# A minibinder for a Methanoplanus DUF2240 family protein

Target, a DUF2240 family protein from Methanoplanus: MLKQTIASPFKSMRKDGLKKNEIIYYLTLDRRWMNKDQAEKVIKIGLEEGLLTKEKDMLSPAFDASSVEIPIGFKPGSEILKRRDPVEEILGRIAEKNKAEISKVTAEMNELIRVNFDGHLSAAAASVILARKYGVPFEEYLSELKKQAKVT

Starting binder: SLAKIIKRAKRLIKRKRGSGEFKSLSDAIDLLVFLAAEEGDSLSGEEDKEFIKLFAKIKSELRKIFSSN

Here is the predicted structure of the unmutated complex.
């Protein structure tokens, strides 16, 4: 849903890049999917999750927007505004299971990447290794994690 | 078994590197991790621990593949 929401203005305007205000106008006034604060949050989350890239004042999708199917009657749900970082969710579940602070689990993940892999491992892949180590289910996140690591 | 999965993954990574599909060592390592995780639903817990140990050795082999280009 978030990927479709982000792709929609670029598909509709047939452009590879749009200014922040152009995306906000599309989401709020053209489509009336959300208010301005929500549209700004979509852009923030899109940048944080690597679905958008920014150069100067132009925003571009980090994926092929033209290949994204947007069904008739598509309307994004409010759940897309929640931070949907599967790495963060996995680290949180490990922290809960181990009765530890999430910052300690995050530090262990960073240590794994730095010490065992010399920085040649994504956080997405590292979270899977840690989830297996601590017996935390991760299969529901695999599709999204693979997208973050760009190994689909 | 995990060893077979790793052997298959190394051949695939070398082929994909030669065709230009993989740009970095990190891409190849990530692919190996996800392949092992998907097959690992049927693996024993001991193979999970061995995966981490074995990966340090595989890293040096993968580094050679990517540094030669």
């Amino acid at each position: 849903m978030l990927k479709q929401t982000i792709a929609s203005p670029f598909k509709s305007m047939r452009k590879d890049g749009l200014k922040k205000n152009e995306i906000i106008y599309y989401l709020t006034l053209d489509r009336r999917w959300m208010n301005k604060d929500q549209a700004e949050k979509v852009i923030k989350i899109g940048l944080e999750e690597g679905l958008l890239t920014k150069e100067k004042d132009m925003l571009s999708p980090a994926f092929d927007a033209s290949s994204v199917e947007i069904p008739i009657g598509f309307k994004p749900g409010s759940e897309i505004l929640k931070r949907r970082d599967p790495v963060e969710e996995i680290l949180g579940r490990i922290a809960e299971k181990n009765k530890a602070e999430i910052s300690k689990v995050t530090a262990e993940m960073n240590e794994l990447i730095r010490v065992n892999f010399d920085g040649h491992l994504s956080a997405a892949a590292a979270s899977v290794i840690l989830a297996r180590k601590y017996g935390v289910p991760f299969e529901e996140y695999l599709s999204e994690l693979k997208k973050q690591a760009k190994v689909t | 078994s995990l060893a077979k999965i790793i052997k298959r993954a190394k051949r695939l990574i070398k082929r994909k590197r030669g065709s230009g599909e993989f740009k970095s060592l990190s891409d190849a390592i990530d692919l190996l991790v996800f392949l092992a995780a998907e097959e690992g639903d049927s693996l024993s817990g001991e193979e999970d621990k061995e995966f981490i140990k074995l990966f340090a050795k595989i890293k040096s082999e993968l580094r050679k593949i990517f540094s030669s280009n």

All structures and effects on binding described here were predicted by computation, and none was measured.

## 1. I29N/K59Y

In the starting binder, the first parent, I29 (helix 2) rested on target F117 and H120, and K59 (helix 3) formed a salt bridge with target D118. Predicted engagement after I29N/K59Y was comparable to that of the parent, which was retained. N29 hydrogen-bonded to the H120 backbone, while Y59 touched all three target residues and hydrogen-bonded to D118. Gains and losses may have cancelled.

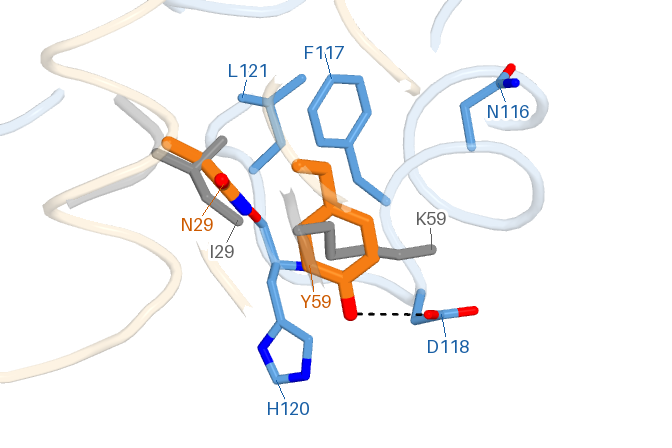
I29N/K59Y near target F117, D118 and H120, with old side chains gray, new ones orange and target residues blue. Here and below, any dashes link polar atoms that lie close in one sampled model; the text follows the consensus of the predictions, so the two can differ.

## 2. A37V/E38I/R63H

Binder A37 touched target F138, E38 paired with target K146, and R63 hydrogen-bonded to target H120. The variant's predicted affinity was lower than the parent's. It could not be placed reliably, so crowding at position 37 and a lost salt bridge remained conjectures.

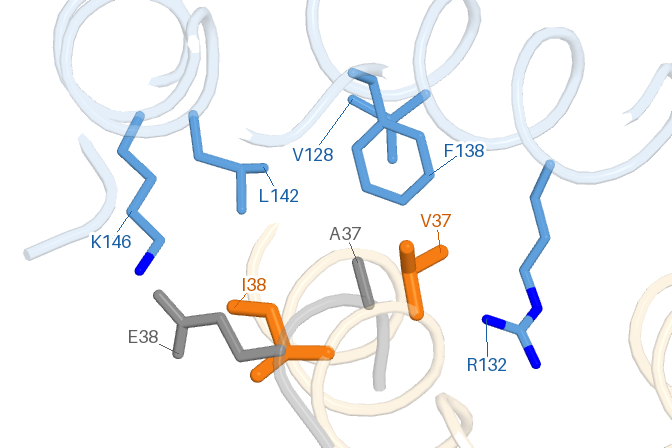
A37V/E38I near target F138, L142 and K146.

## 3. L25I/F55Y

Binder L25 lay against target H120, and F55 against target F117. The model suggested that L25I/F55Y left recognition about the same, and the parent was kept. Both conservative replacements preserved their contacts, and binder D48 gained a hydrogen bond to the target K133 backbone without evident benefit.

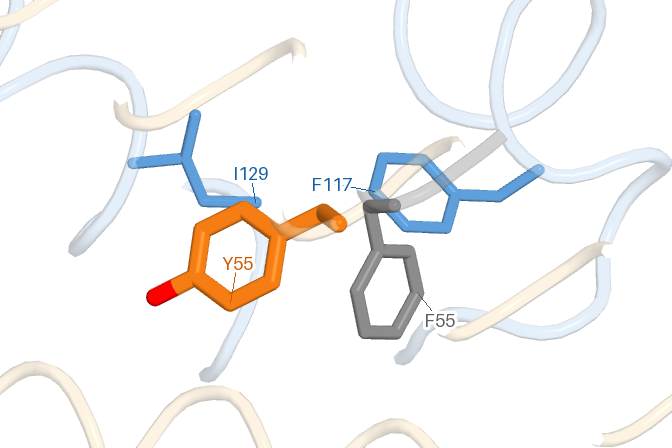
F55Y beside target F117 and I129.

## 4. S26Q/A36Y/F55V

On helix 2, S26 touched target H120 and A36 grazed target R132; on helix 3, F55 met target F117. Modelled binding improved greatly, and this variant became the parent. Q26 extended its contacts to target L121 and S122, Y36 still only grazed R132, and V55 kept F117. Binder F22 also reached target V151. Glutamine's longer reach may have helped, but no mutation was tested alone.

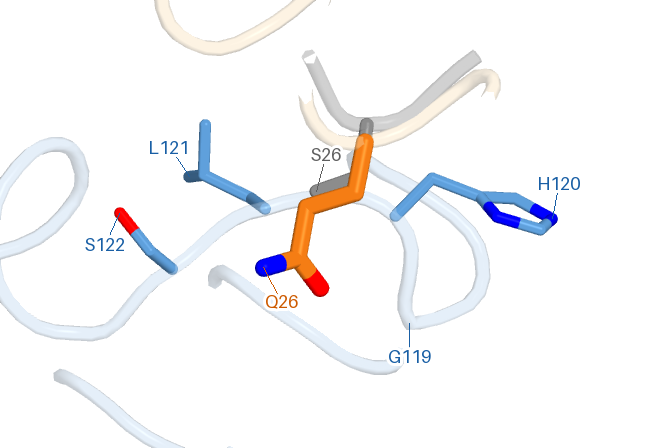
S26Q beside target H120, L121 and S122.

## 5. Q26K/I29M/I52E

Binder Q26 lay along the target's H120–S122 loop, I29 touched target F117, and I52 touched target N116 and F117. Predicted engagement was reduced relative to the parent. K26 kept the loop contacts and M29 added H120, but E52 traded its packing for a hydrogen bond to N116, and binder F22 left target V151. Placing a carboxylate in a partly nonpolar site may have been costly.

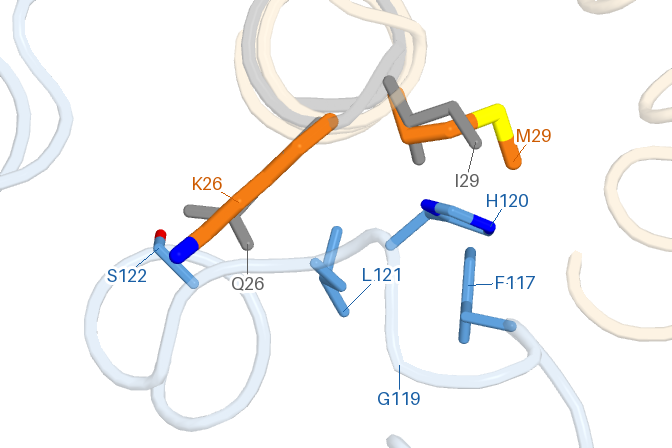
Q26K/I29M near target F117, H120 and S122.

## 6. Q26K/F34L/I52E

Here the mutations at Q26 and I52 were joined by one at binder F34, whose ring sat among target A124, A125, L142, L145, K146, A149 and V151. Computed affinity was far lower than the parent's. No dependable pose emerged, so contacts could not explain the loss.

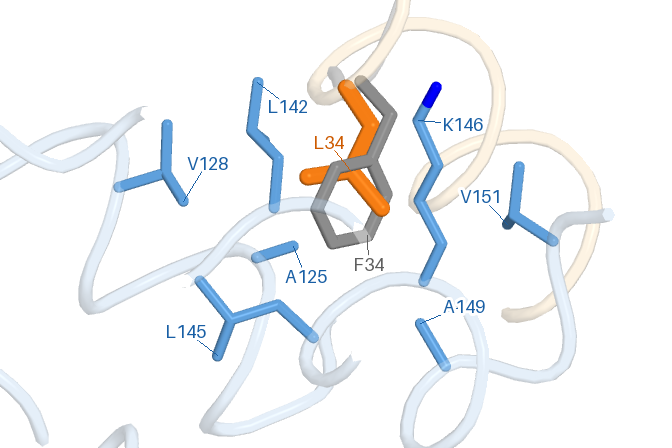
F34L among target A125, L142, L145 and A149.

## 7. L31N/K59Y

Binder L31 touched target V151, and K59 paired with target D118. The model suggested that L31N/K59Y enhanced recognition, and the variant became the parent. N31 made no lasting contact, whereas Y59 lay against target F117, D118 and H120, hydrogen-bonding to D118 and the F117 backbone. Binder A37 and D48 gained contacts with target R132, although a few contacts elsewhere were lost.

Tyrosine's ring and hydroxyl plausibly suited this aromatic and polar loop. K59Y had brought no net gain in variant 1, however, so the accompanying mutation or the different parent probably mattered.

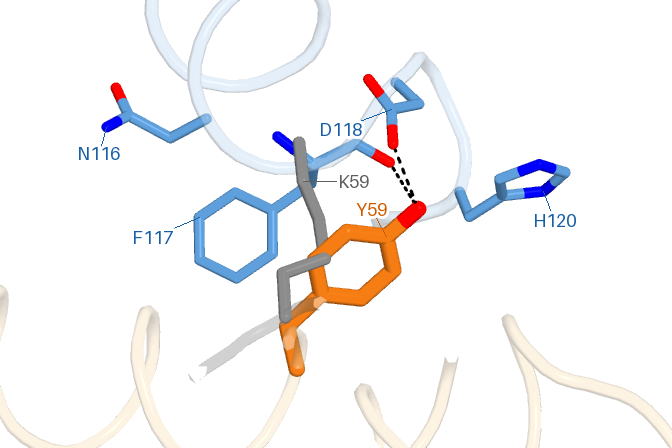
K59Y near target F117, D118 and H120, with the old binder laid onto the new pose.

## 8. Q26K/F34L

In the new parent, Q26 touched target H120 and L121, and F34 occupied its pocket between target helices. Modelled binding was severely impaired. K26 exchanged L121 for target S122, while L34 lost target A124, L142 and A149 and picked up V151. Leucine probably filled the pocket less well than the flat aromatic ring, though lysine may also have contributed.

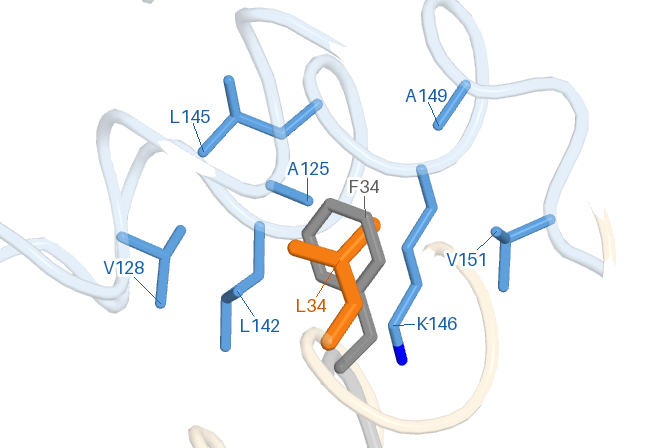
F34L among target V128, L142, A149 and V151.

## 9. Q26K/D48N/I52E

Binder Q26 bordered the target loop, D48 formed a salt bridge with target R132, and I52 now rested on target I129 and K133. Predicted engagement fell far below the parent's. K26 added target S122, and N48 made only a hydrogen bond to R132. E52 touched target L112 and I129, hydrogen-bonded to N116 and paired with K133. These new polar contacts perhaps could not repay the lost R132 bridge and the cost of stripping water from glutamate.

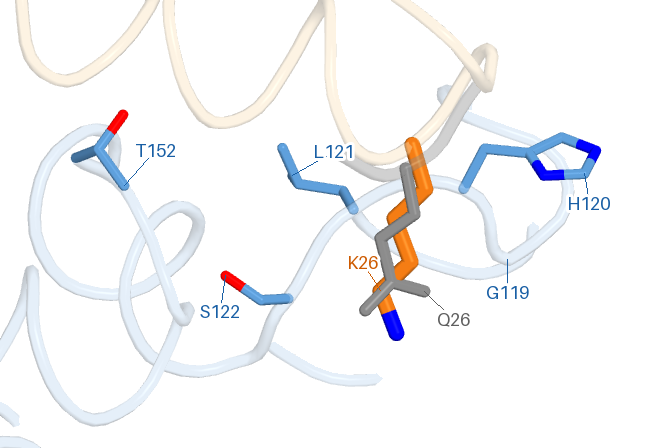
Q26K near target H120, L121 and S122.

## 10. E46V/I52L

E46, in a binder loop, had no persistent target contact, while I52 met target I129 and K133. Expected affinity was similar to that of the parent, which stayed in place. A backbone hydrogen bond to target R132 appeared at V46 as the one at binder A37 disappeared. L52 lay against target L112, F117 and I129, suggesting that another aliphatic residue could serve here.

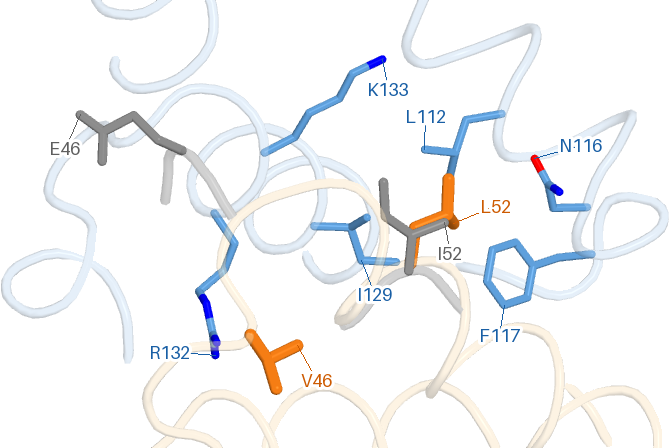
E46V/I52L near target L112, F117, I129 and R132.

## 11. G18K/F34L/I52E

Binder G18, on helix 1, had no stable target contact; F34 filled the pocket, and I52 touched target I129 and K133. The model suggested that these mutations greatly hindered recognition. K18 remained unengaged, L34 again lost part of the pocket, and E52 repeated its contacts from variant 9. The two interface mutations were the likelier causes.

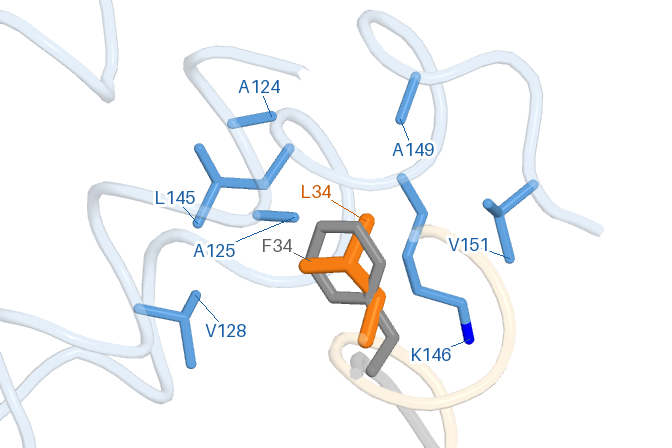
F34L among target A124, A125, L145 and A149.

## 12. L25S/E38D/A56H

Binder L25 touched target H120, E38 met target L142 and paired with K146, and A56 brushed target F117. Modelled binding was much weaker than the parent's. S25 hydrogen-bonded to H120, and D38 kept the salt bridge but lost L142. H56 contacted target N116 and F117, hydrogen-bonding to the N116 backbone. Lost nonpolar packing may have outweighed the added hydrogen bonds.

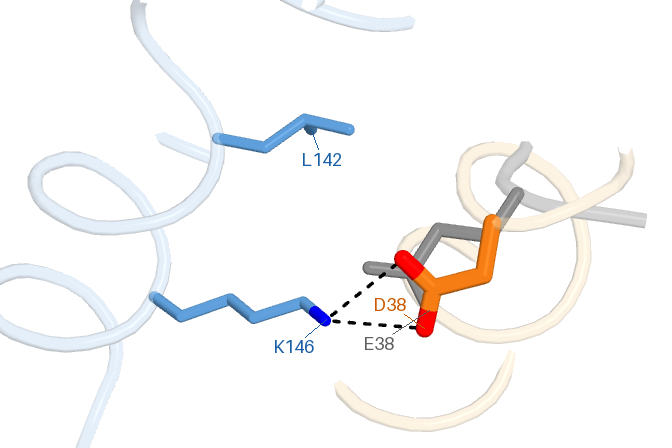
E38D beside target L142 and K146.

## 13. D30F/L43E/R63S

Binder D30 hydrogen-bonded to both the backbone and side chain of target S122, loop residue L43 had no regular partner, and R63 paired with target D118. Predicted engagement was sharply reduced, and the binder's placement was uncertain. Phenylalanine cannot make aspartate's hydrogen bonds, nor serine a salt bridge, so either loss could have contributed.

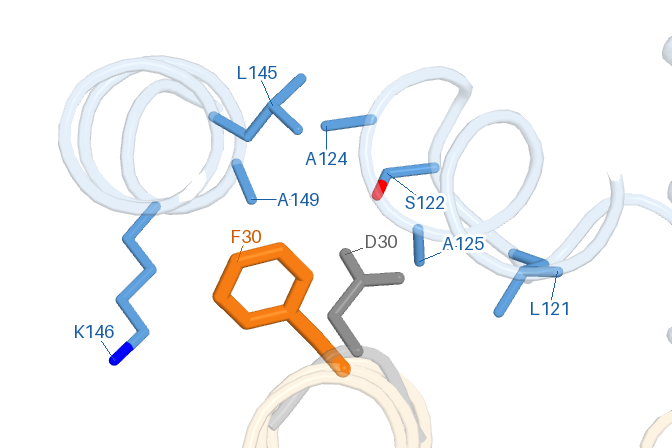
D30F near target S122, A124 and A125.

## 14. F34L/D48N

Binder F34 occupied the pocket, and D48 paired with target R132. The variant's computed affinity was far lower than the parent's. L34 again gave up target A124, L142 and A149, and neutral N48 replaced the salt bridge with a hydrogen bond. Both mutations, though chemically modest, plausibly weakened an anchor.

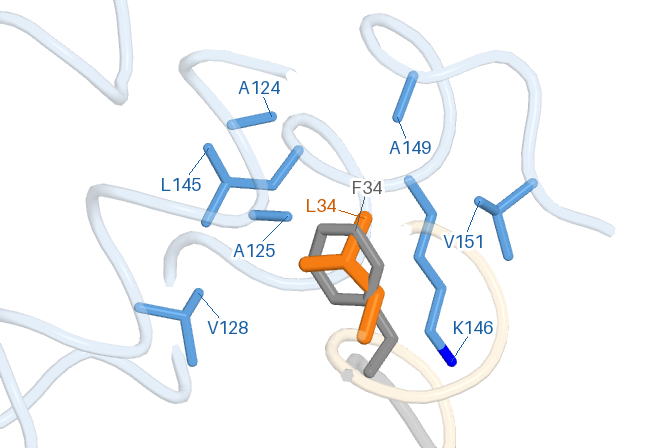
F34L among target A124, V128, L145 and A149.

## 15. Q26K/I52E

Binder Q26 touched target H120 and L121, and I52 touched target I129 and K133. The model suggested that Q26K/I52E strongly hindered recognition. K26 shifted from L121 to target S122, and E52 paired with K133. Binder F34 lost target L142, and A37 lost its bond to target R132. At least one new charge was apparently unsuitable, even with F34 and D48 present.

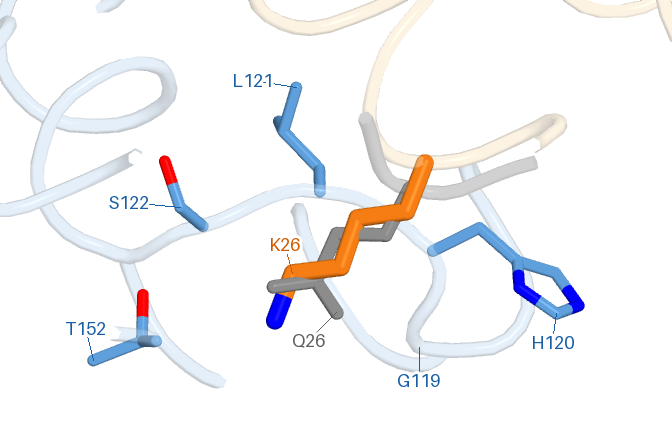
Q26K beside target H120, L121 and S122.

## 16. F34L/A56I

Binder F34 sat in the pocket, while A56 only skimmed target F117. Modelled binding was heavily impaired relative to the parent. I56 settled against target N116 and F117, but L34 showed its familiar losses, and binder E38 no longer paired with target K146. Poorer pocket filling was again a likely reason.

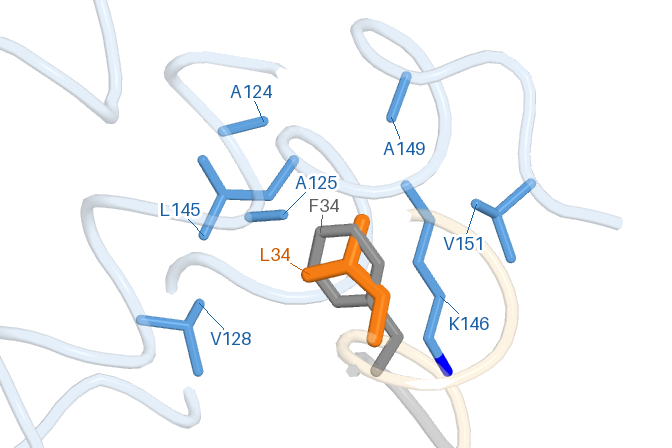
F34L among target A124, K146, A149 and V151.

## The final design and what the target favored

Variant 7 was the best design, carrying S26Q/L31N/A36Y/F55V/K59Y. It was predicted to bind far better than the starting binder, with a confidently modelled interface.

Final binder: SLAKIIKRAKRLIKRKRGSGEFKSLQDAIDNLVFLYAEEGDSLSGEEDKEFIKLVAKIYSELRKIFSSN

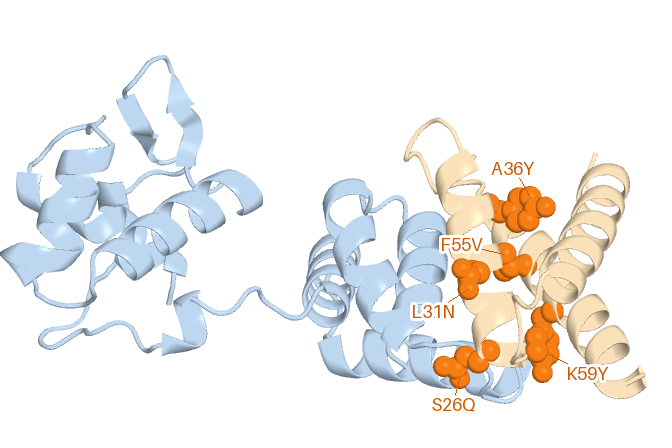
The final complex, with the target pale blue, the binder pale orange and side chains that differ from the start as orange spheres.

On binder helix 2, the predictions favored phenylalanine at 34 for the largely nonpolar pocket, aspartate at 30 for target S122, glutamine at 26 along the adjoining loop, and glutamate at 38, long enough to reach both target L142 and K146. On helix 3, they favored aspartate at 48 opposite target R132, tyrosine at 59 against the target's F117–H120 stretch, and arginine at 63 opposite target D118. Nonpolar side chains at 25, 29, 33, 37, 51, 52 and 55 completed the interface.

The predictions disfavored every variant containing F34L, Q26K, I52E or D48N, as well as those replacing D30, E38 or R63. Because mutations always came in groups, these individual preferences remained inferences. In general, new polar contacts did not appear to compensate for disturbed nonpolar packing.